# Reshaping a minibinder against the thioesterase YbgC

Target, the acyl-CoA thioesterase YbgC from Planctomycetota: MPFHTEQLVEFRDTDAAGIAHFASFFGWMEAAEHRLLRSLGIDILPEQQTATEPHATPSDSTEQPPDEPAVTWPRINSSCQYHRAARFEDLLTVTVNVKKIGNSAVTYEFGFSNPQGDAIATGEITSVCCTLSAGGVLAKAEIPSSIRRKLETL

Starting binder, 87 residues: DDDDLPVYLSVSLSYDGGGYEFRVRYRTKDRPSTATAYIEMLDDGDVYVAVLNDDGTLLPEARSPRPDAWYLMRRAALELFEVARRR

Structure prediction before any mutation:
């Protein structure tokens, strides 16, 4: 079941000729990954989802069990291949797939297309599951079972 | 000569536990090239950047404030872009 979202190419994303900078795609991939995680009810920061707006969809309403650790997802690899220019005011479709679920890491694949269906760019992000202690120390951790099950539905 | 802006083919940034590798594949007038920047955060919060030309020679080292990953990627890409343009 592919996840997709939309990304408007905004003026701040472009050079003087109105063409998206290569670096803009990395922010767009991050945003698309976060939208996927939210759609699955996976917290991006441990307190942010549970403290203010518990608006998970019914299919995503299962939260982490109380005795699983809260986790965060620092990125260790990001890459993008560029096939066509994206221009100011283009509305891109961004598809996101889970390419690999390892013991502690997840790799996502991204596809960018224009309204005509042309491939604009393809990308990949690898994130590592970590716990964050009160002192701000990150430690690599195994993916919690509740999160693994959600990612495996993709 | 080399009037066209580079066409980026791919860009990657990866962390290997000791630093970041920023790698760009690009083309100018159908001349593909690859350039690599190694980016390391130093103990005092400064950043060490080593950039290699496509012939393997080392560009001069530069230090900067502790920037986020996007800043480092943009700066390394600009340095690699300048190497491509001097032709």
């Amino acid at each position: 079941m592919p996840f997709h979202t939309e990304q408007l190419v905004e003026f701040r994303d472009t050079d003087a000729a109105g063409i998206a900078h290569f670096a803009s795609f990395f922010g767009w991939m991050e945003a698309a990954e976060h939208r996927l995680l939210r759609s699955l009810g996976i917290d991006i920061l441990p307190e942010q989802q549970t403290a203010t707006e518990p608006h998970a969809t019914p299919s995503d309403s299962t939260e982490q069990p109380p005795d699983e650790p809260a986790v965060t997802w620092p990125r260790i690899n990001s890459s993008c291949q560029y096939h066509r220019a994206a221009r100011f005011e283009d509305l891109l479709t961004v598809t996101v797939n889970v390419k690999k679920i390892g013991n502690s890491a997840v790799t996502y694949e991204f596809g960018f297309s224009n309204p005509q269906g042309d491939a604009i760019a393809t990308g990949e992000i690898t994130s590592v599951c970590c716990t964050l202690s009160a002192g701000g120390v990150l430690a690599k951790a195994e993916i919690p079972s509740s999160i693994r099950r959600k990612l495996e539905t993709l | 000569d080399d009037d066209d802006l580079p066409v980026y083919l791919s860009v990657s940034l990866s962390y290997d536990g000791g630093g970041y590798e920023f790698r760009v594949r690009y083309r100018t007038k159908d001349r593909p090239s690859t350039a690599t920047a190694y980016i390391e955060m130093l103990d005092d919060g400064d950043v060490y950047v080593a950039v290699l030309n496509d012939d393997g020679t080392l560009l001069p080292e530069a230090r900067s404030p502790r920037p986020d990953a996007w800043y480092l990627m943009r700066r390394a890409a600009l340095e690699l872009f300048e190497v491509a343009r001097r032709r």

The site combined a target strand, I76 to Y82, with a helical surface bearing F22, A23, F26, G27 and E30, and nearby loop residues including R75. The binder's first strand paired with the target strand through backbone hydrogen bonds from L9, V11, L13 and Y15, while binder Y8, V11 and F22 rested against target F22. Every structure and outcome here was computed by a prediction model, not measured at the bench.

## The paired strand and its supporting scaffold

The predicted effect of L13A/A77L was negative. Binder L13 had shared a backbone hydrogen bond with target S78, and helix residue A77 had no stable contact. The variant could not be placed with confidence, so the cause stayed unclear.

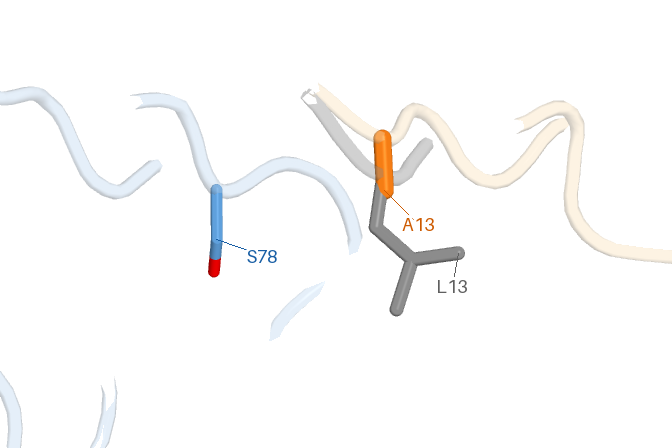
L13A near target S78, laid onto the earlier pose, with the old side chain gray, the new one orange and target residues blue. Only one of the repeated predictions is pictured each time, with dashes for its possible hydrogen bonds; the text counts only contacts that most of the models share.

P32I/D44G/S64A was expected to help, and it became the current lead. None of these positions, in the binder's third strand and loops, held a lasting target contact before or after, so contacts did not explain the gain.

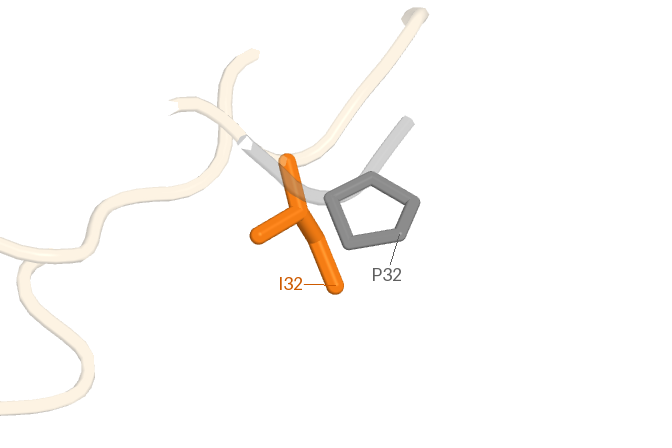
P32I, with no target residue close enough to draw.

L5V/S14T/F22Y was expected to hurt and was dropped. Loop position 5 stayed out of contact. T14 hydrogen-bonded to target N77, which S14 had only grazed. On the second strand, Y22 still met target F22, but binder L80 lost touch with that ring. The added hydroxyl may have suited this nonpolar patch poorly.

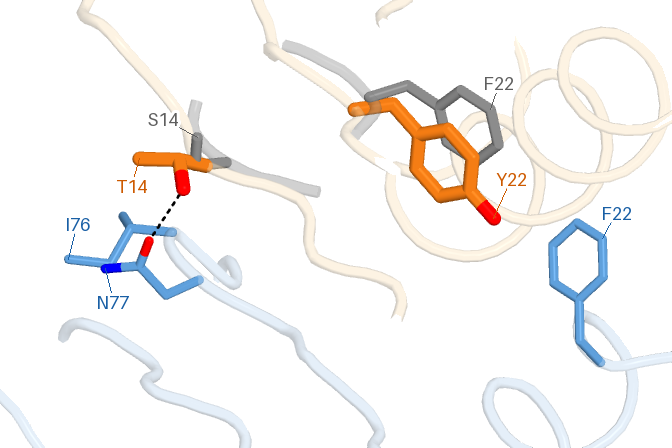
S14T and F22Y with target F22, I76 and N77.

For L5V/S12T/Y71E, the predicted effect was neutral, and the current lead stood. T12 lay against target S79 as serine had, while positions 5 and 71 made no persistent contact. This suggested that L5V had not been the previous variant's problem.

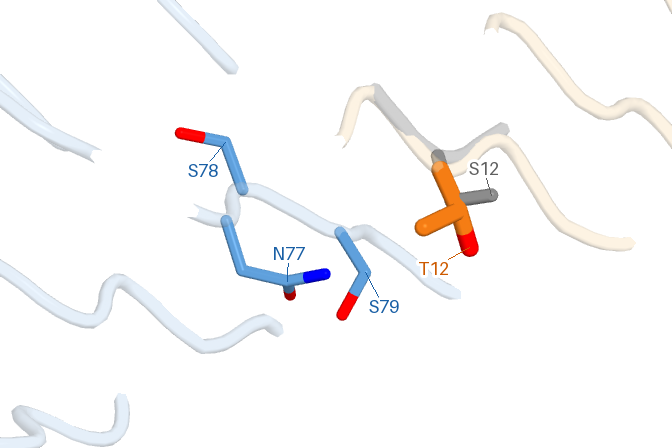
S12T with target N77, S78 and S79.

## The patch around target F22

Y8V/S12Q/L80V had a positive predicted effect and was carried forward. V8 kept tyrosine's contacts with target F22 and Y82, and Q12 stayed against target S79. In the helix, V80 retained target A23 and F26 but gave up target F22, as did binder F22. Smaller nonpolar side chains may have fitted more comfortably, though no swap could be credited alone.

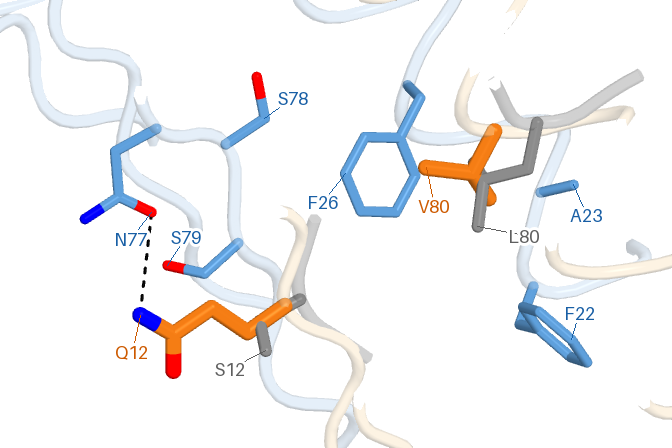
L80V and S12Q with target F22, A23, F26, N77, S78 and S79.

V11A/R74K was expected to help and joined the current lead. A11 kept the backbone bond to target C80 and the contacts with target F22 and F26, giving up Y82. Helix position 74 remained out of contact. Binder F22 and V24 now met target F22, and binder Y20 hydrogen-bonded to the backbone of target R75. Trimming valine perhaps let the sheet settle closer, although that swap was not tested separately.

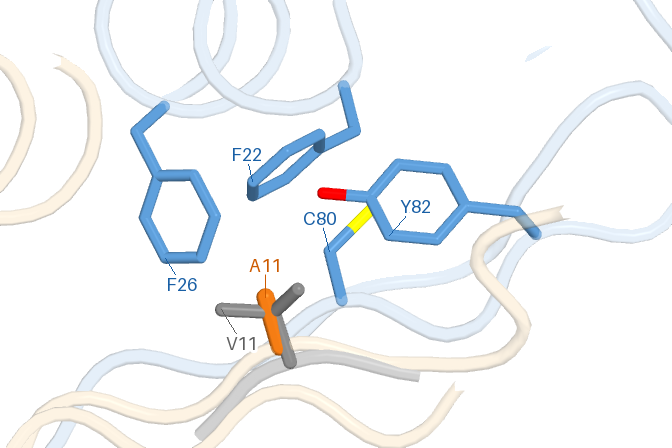
V11A with target F22, F26, C80 and Y82.

The predicted effect of V8Y/D54E/L78A was strongly negative, so it was set aside. Y8 kept target F22 but lost Y82, which binder A11 picked up, and binder E79 left target A23. Positions 54 and 78 had no stable target contact either way, though removing a helix leucine might have weakened the binder's own core.

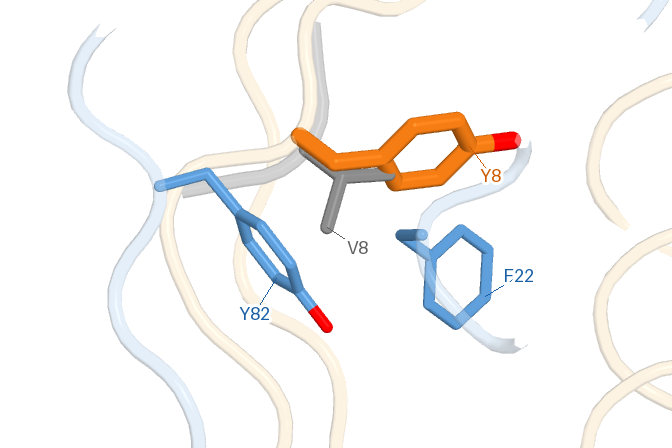
V8Y with target F22 and Y82.

V8Y/Q12T was expected to make little difference and was not adopted. Binder A11 again took over target Y82 from position 8. T12 stayed on target S79 but lacked the hydrogen bond that Q12 now made to target N77. Binder R86 gained a backbone bond to target R75, while binder R87 lost one to T72. Tyrosine therefore seemed tolerable at position 8, casting suspicion on its earlier companions.

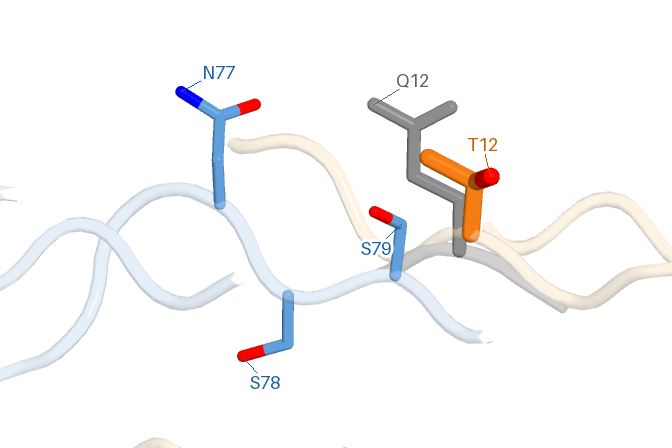
Q12T with target N77, S78 and S79.

V8Y/W70F/M73L was expected to hurt badly, leaving the current lead in place. Y8 behaved as before, F70 made no lasting contact, and L73 newly reached target F22. Binder Y20 and V83 lost their bonds to target R75, and binder E79 left target A23. The helix swaps may have disturbed how the helix sat.

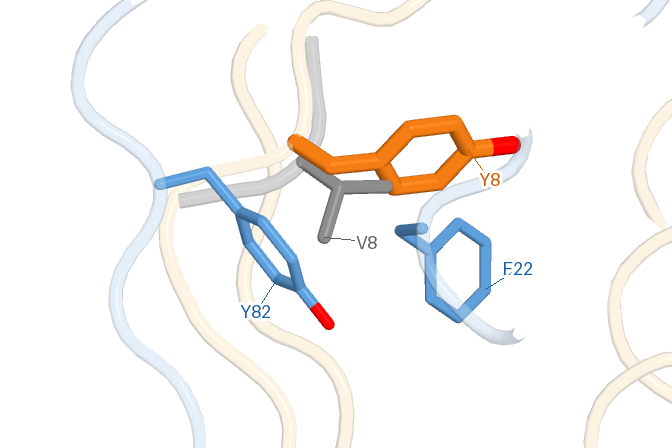
V8Y beside the target rings F22 and Y82.

A large negative effect was predicted for V8L/V24A/V80G, which was discarded. L8 touched target F22 but not Y82, A24 no longer reached target F22, and G80 only brushed the surface where valine had met target A23 and F26. Binder Y20, E79 and V83 also lost contacts. The shortened side chains probably left gaps, and glycine tends to destabilize helices.

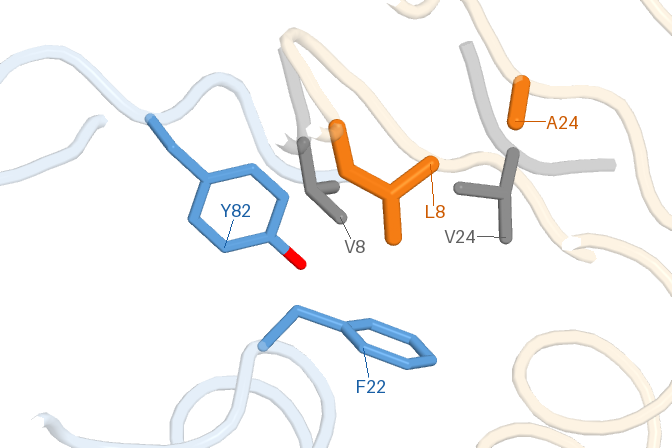
V8L and V24A with target F22 and Y82.

F22Y/Y71E was expected to hurt considerably and was not kept. Y22 touched target F26 as well as F22, while position 71 stayed out of contact. The binder shifted: its F81 reached target F22, but its Y20, A76 and E79 lost contacts. Since Y71E had appeared in a neutral variant and F22Y in another negative one, the hydroxyl was the likelier cause.

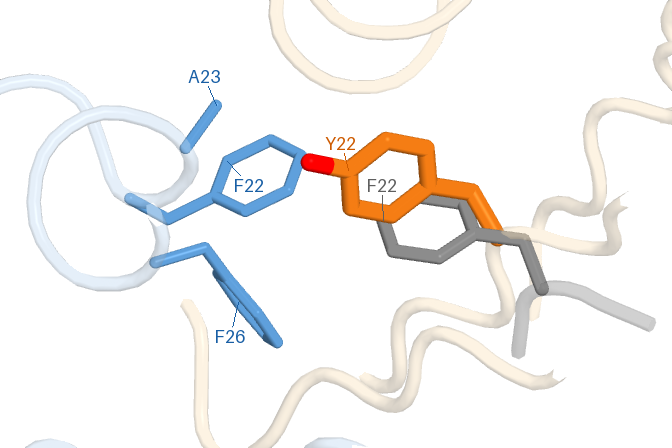
F22Y with target F22, A23 and F26.

With V8Y/W70F/A77H, the predicted effect was sharply negative, and the current lead remained. Y8 again lost target Y82. Unlike their predecessors, F70 reached target G27, and H77 hydrogen-bonded to target H21 and lay against target F22 and A23. The binder moved, pulling its A76 off target F22 and its E79 and V80 off target A23. A bulkier residue at 77 may have displaced the helix.

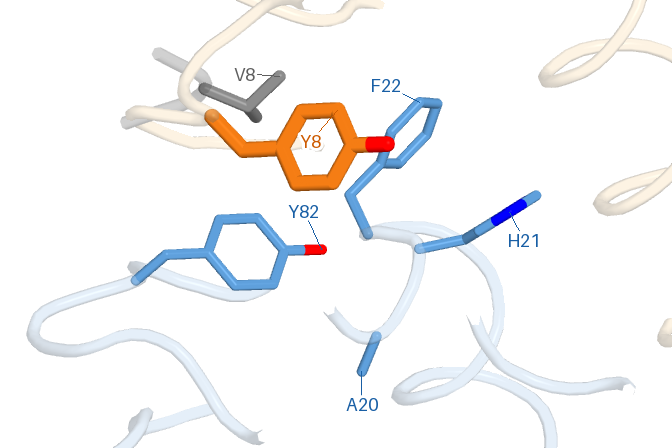
V8Y with target A20, H21, F22 and Y82.

## The strand pairing and the region around target R75

L13V/R87N was expected to hurt substantially and was rejected. V13 kept the backbone bond to target S78 and added side-chain contact there. Terminal R87 had lain against target I44 and R75, despite the latter's like charge, and made a backbone bond to T72. N87 touched only target R75, with a hydrogen bond. Binder Q12, Y15 and Y20 lost contacts with target N77, I76 and R75, suggesting that this end had loosened.

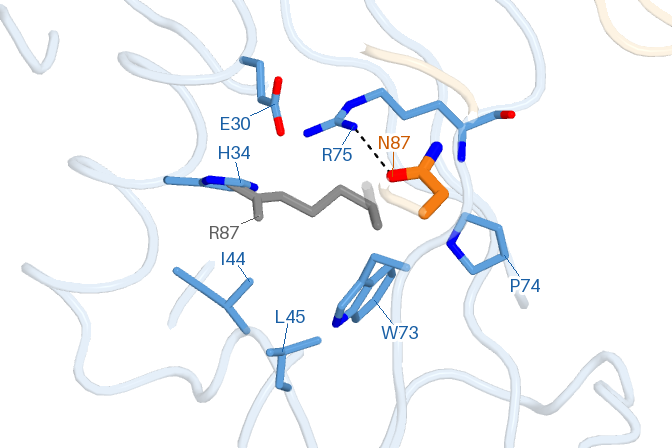
R87N among target residues including I44, P74 and R75.

S10Y/A11N/L13T had a strongly negative predicted effect and went no further. Y10 extended serine's contact with target Q81 to S79 and C80. N11 hydrogen-bonded to target Y82 but left F26, and T13 kept its backbone bond. The binder shifted, and its Q12, Y15 and Y20 lost the same contacts again. Polar asparagine may have been a poor match for the aromatic patch.

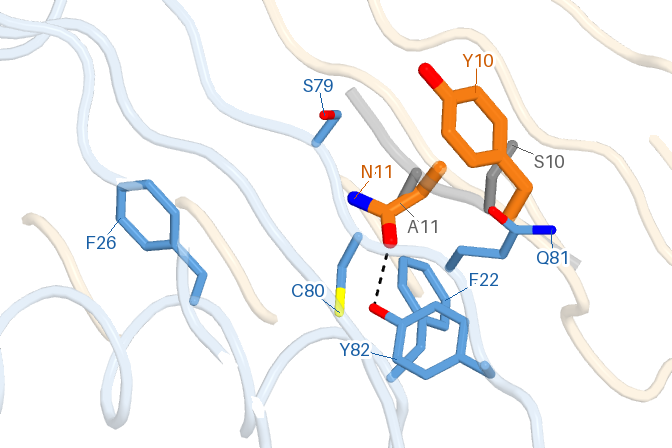
A11N and S10Y with target F22, F26 and S79 to Y82.

L13F/V24S/R87E was expected to hurt greatly, so the current lead was retained. F13 preserved the backbone bond, but S24 left target F22 and E87 had no stable contact. Binder Y20 and V83 lost their bonds to target R75, and V83 also left target E30. Although glutamate offered a charge opposite to target R75, arginine's reach may have mattered more.

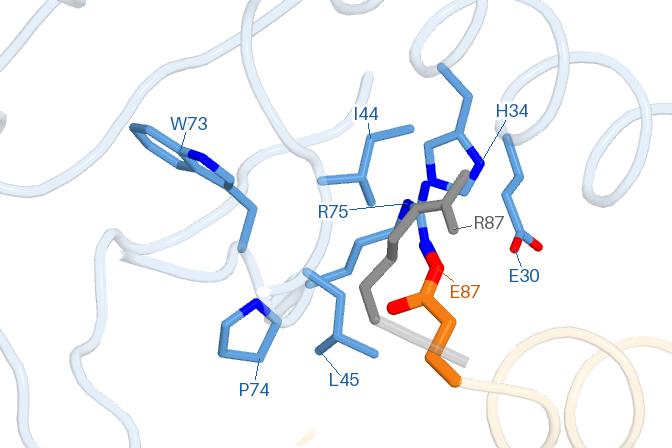
R87E among target residues including E30, I44 and R75.

The predicted effect of S10L/R75I/V83E was heavily negative, and it was not adopted. L10 still met target Q81, and binder position 75 remained out of contact. V83 had nestled against target F26, G27 and E30, with a backbone bond to target R75, but E83 held none of these. The binder shifted, and its Q12, Y15 and Y20 lost contacts. A carboxylate on this partly nonpolar surface, beside target E30, was plausibly unfavorable.

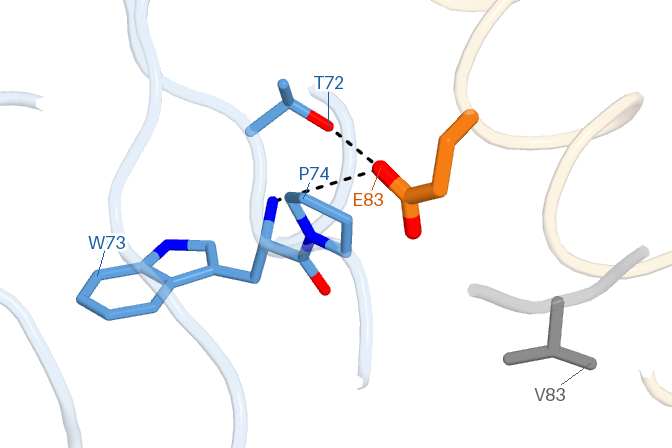
V83E with target T72, W73 and P74, the old binder laid onto the new pose.

## The whole interface

The best design carried P32I/D44G/S64A, Y8V/S12Q/L80V and V11A/R74K. Its modelled interface was confident, and the predicted effect relative to the start was strongly positive.

Final binder: DDDDLPVVLSAQLSYDGGGYEFRVRYRTKDRISTATAYIEMLDGGDVYVAVLNDDGTLLPEARAPRPDAWYLMKRAALEVFEVARRR

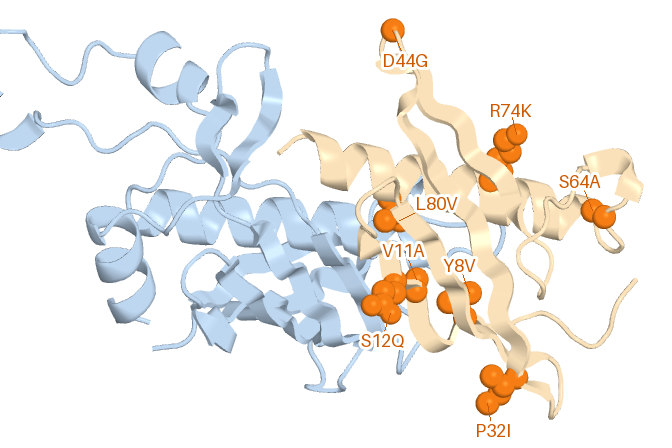
The final complex, with the target pale blue, the binder pale orange and side chains that differ from the start as orange spheres.

Against this target, the predictions favored backbone pairing from binder positions 9, 11, 13 and 15 to target Y82, C80, S78 and I76. Leucine was favored at 13, although its replacements always came with other swaps. Position 12 tolerated glutamine or threonine.

Around target F22, A23 and F26, they favored nonpolar side chains, mostly compact: binder A11, V24, A76, V80 and V83, alongside phenylalanine at 22 and valine or tyrosine at 8. At the polar end, the favored design used binder Y20 and the backbone of V83 to bond with target R75, R86 to form a salt bridge with target E30, and R87 to reach target I44 and T72.

The predictions disfavored variants with polar groups at binder positions 11, 22 or 24, extra bulk at 77, glycine at 80, or acidic residues at 83 or 87. New hydrogen bonds or contacts did not compensate when the established ones were lost.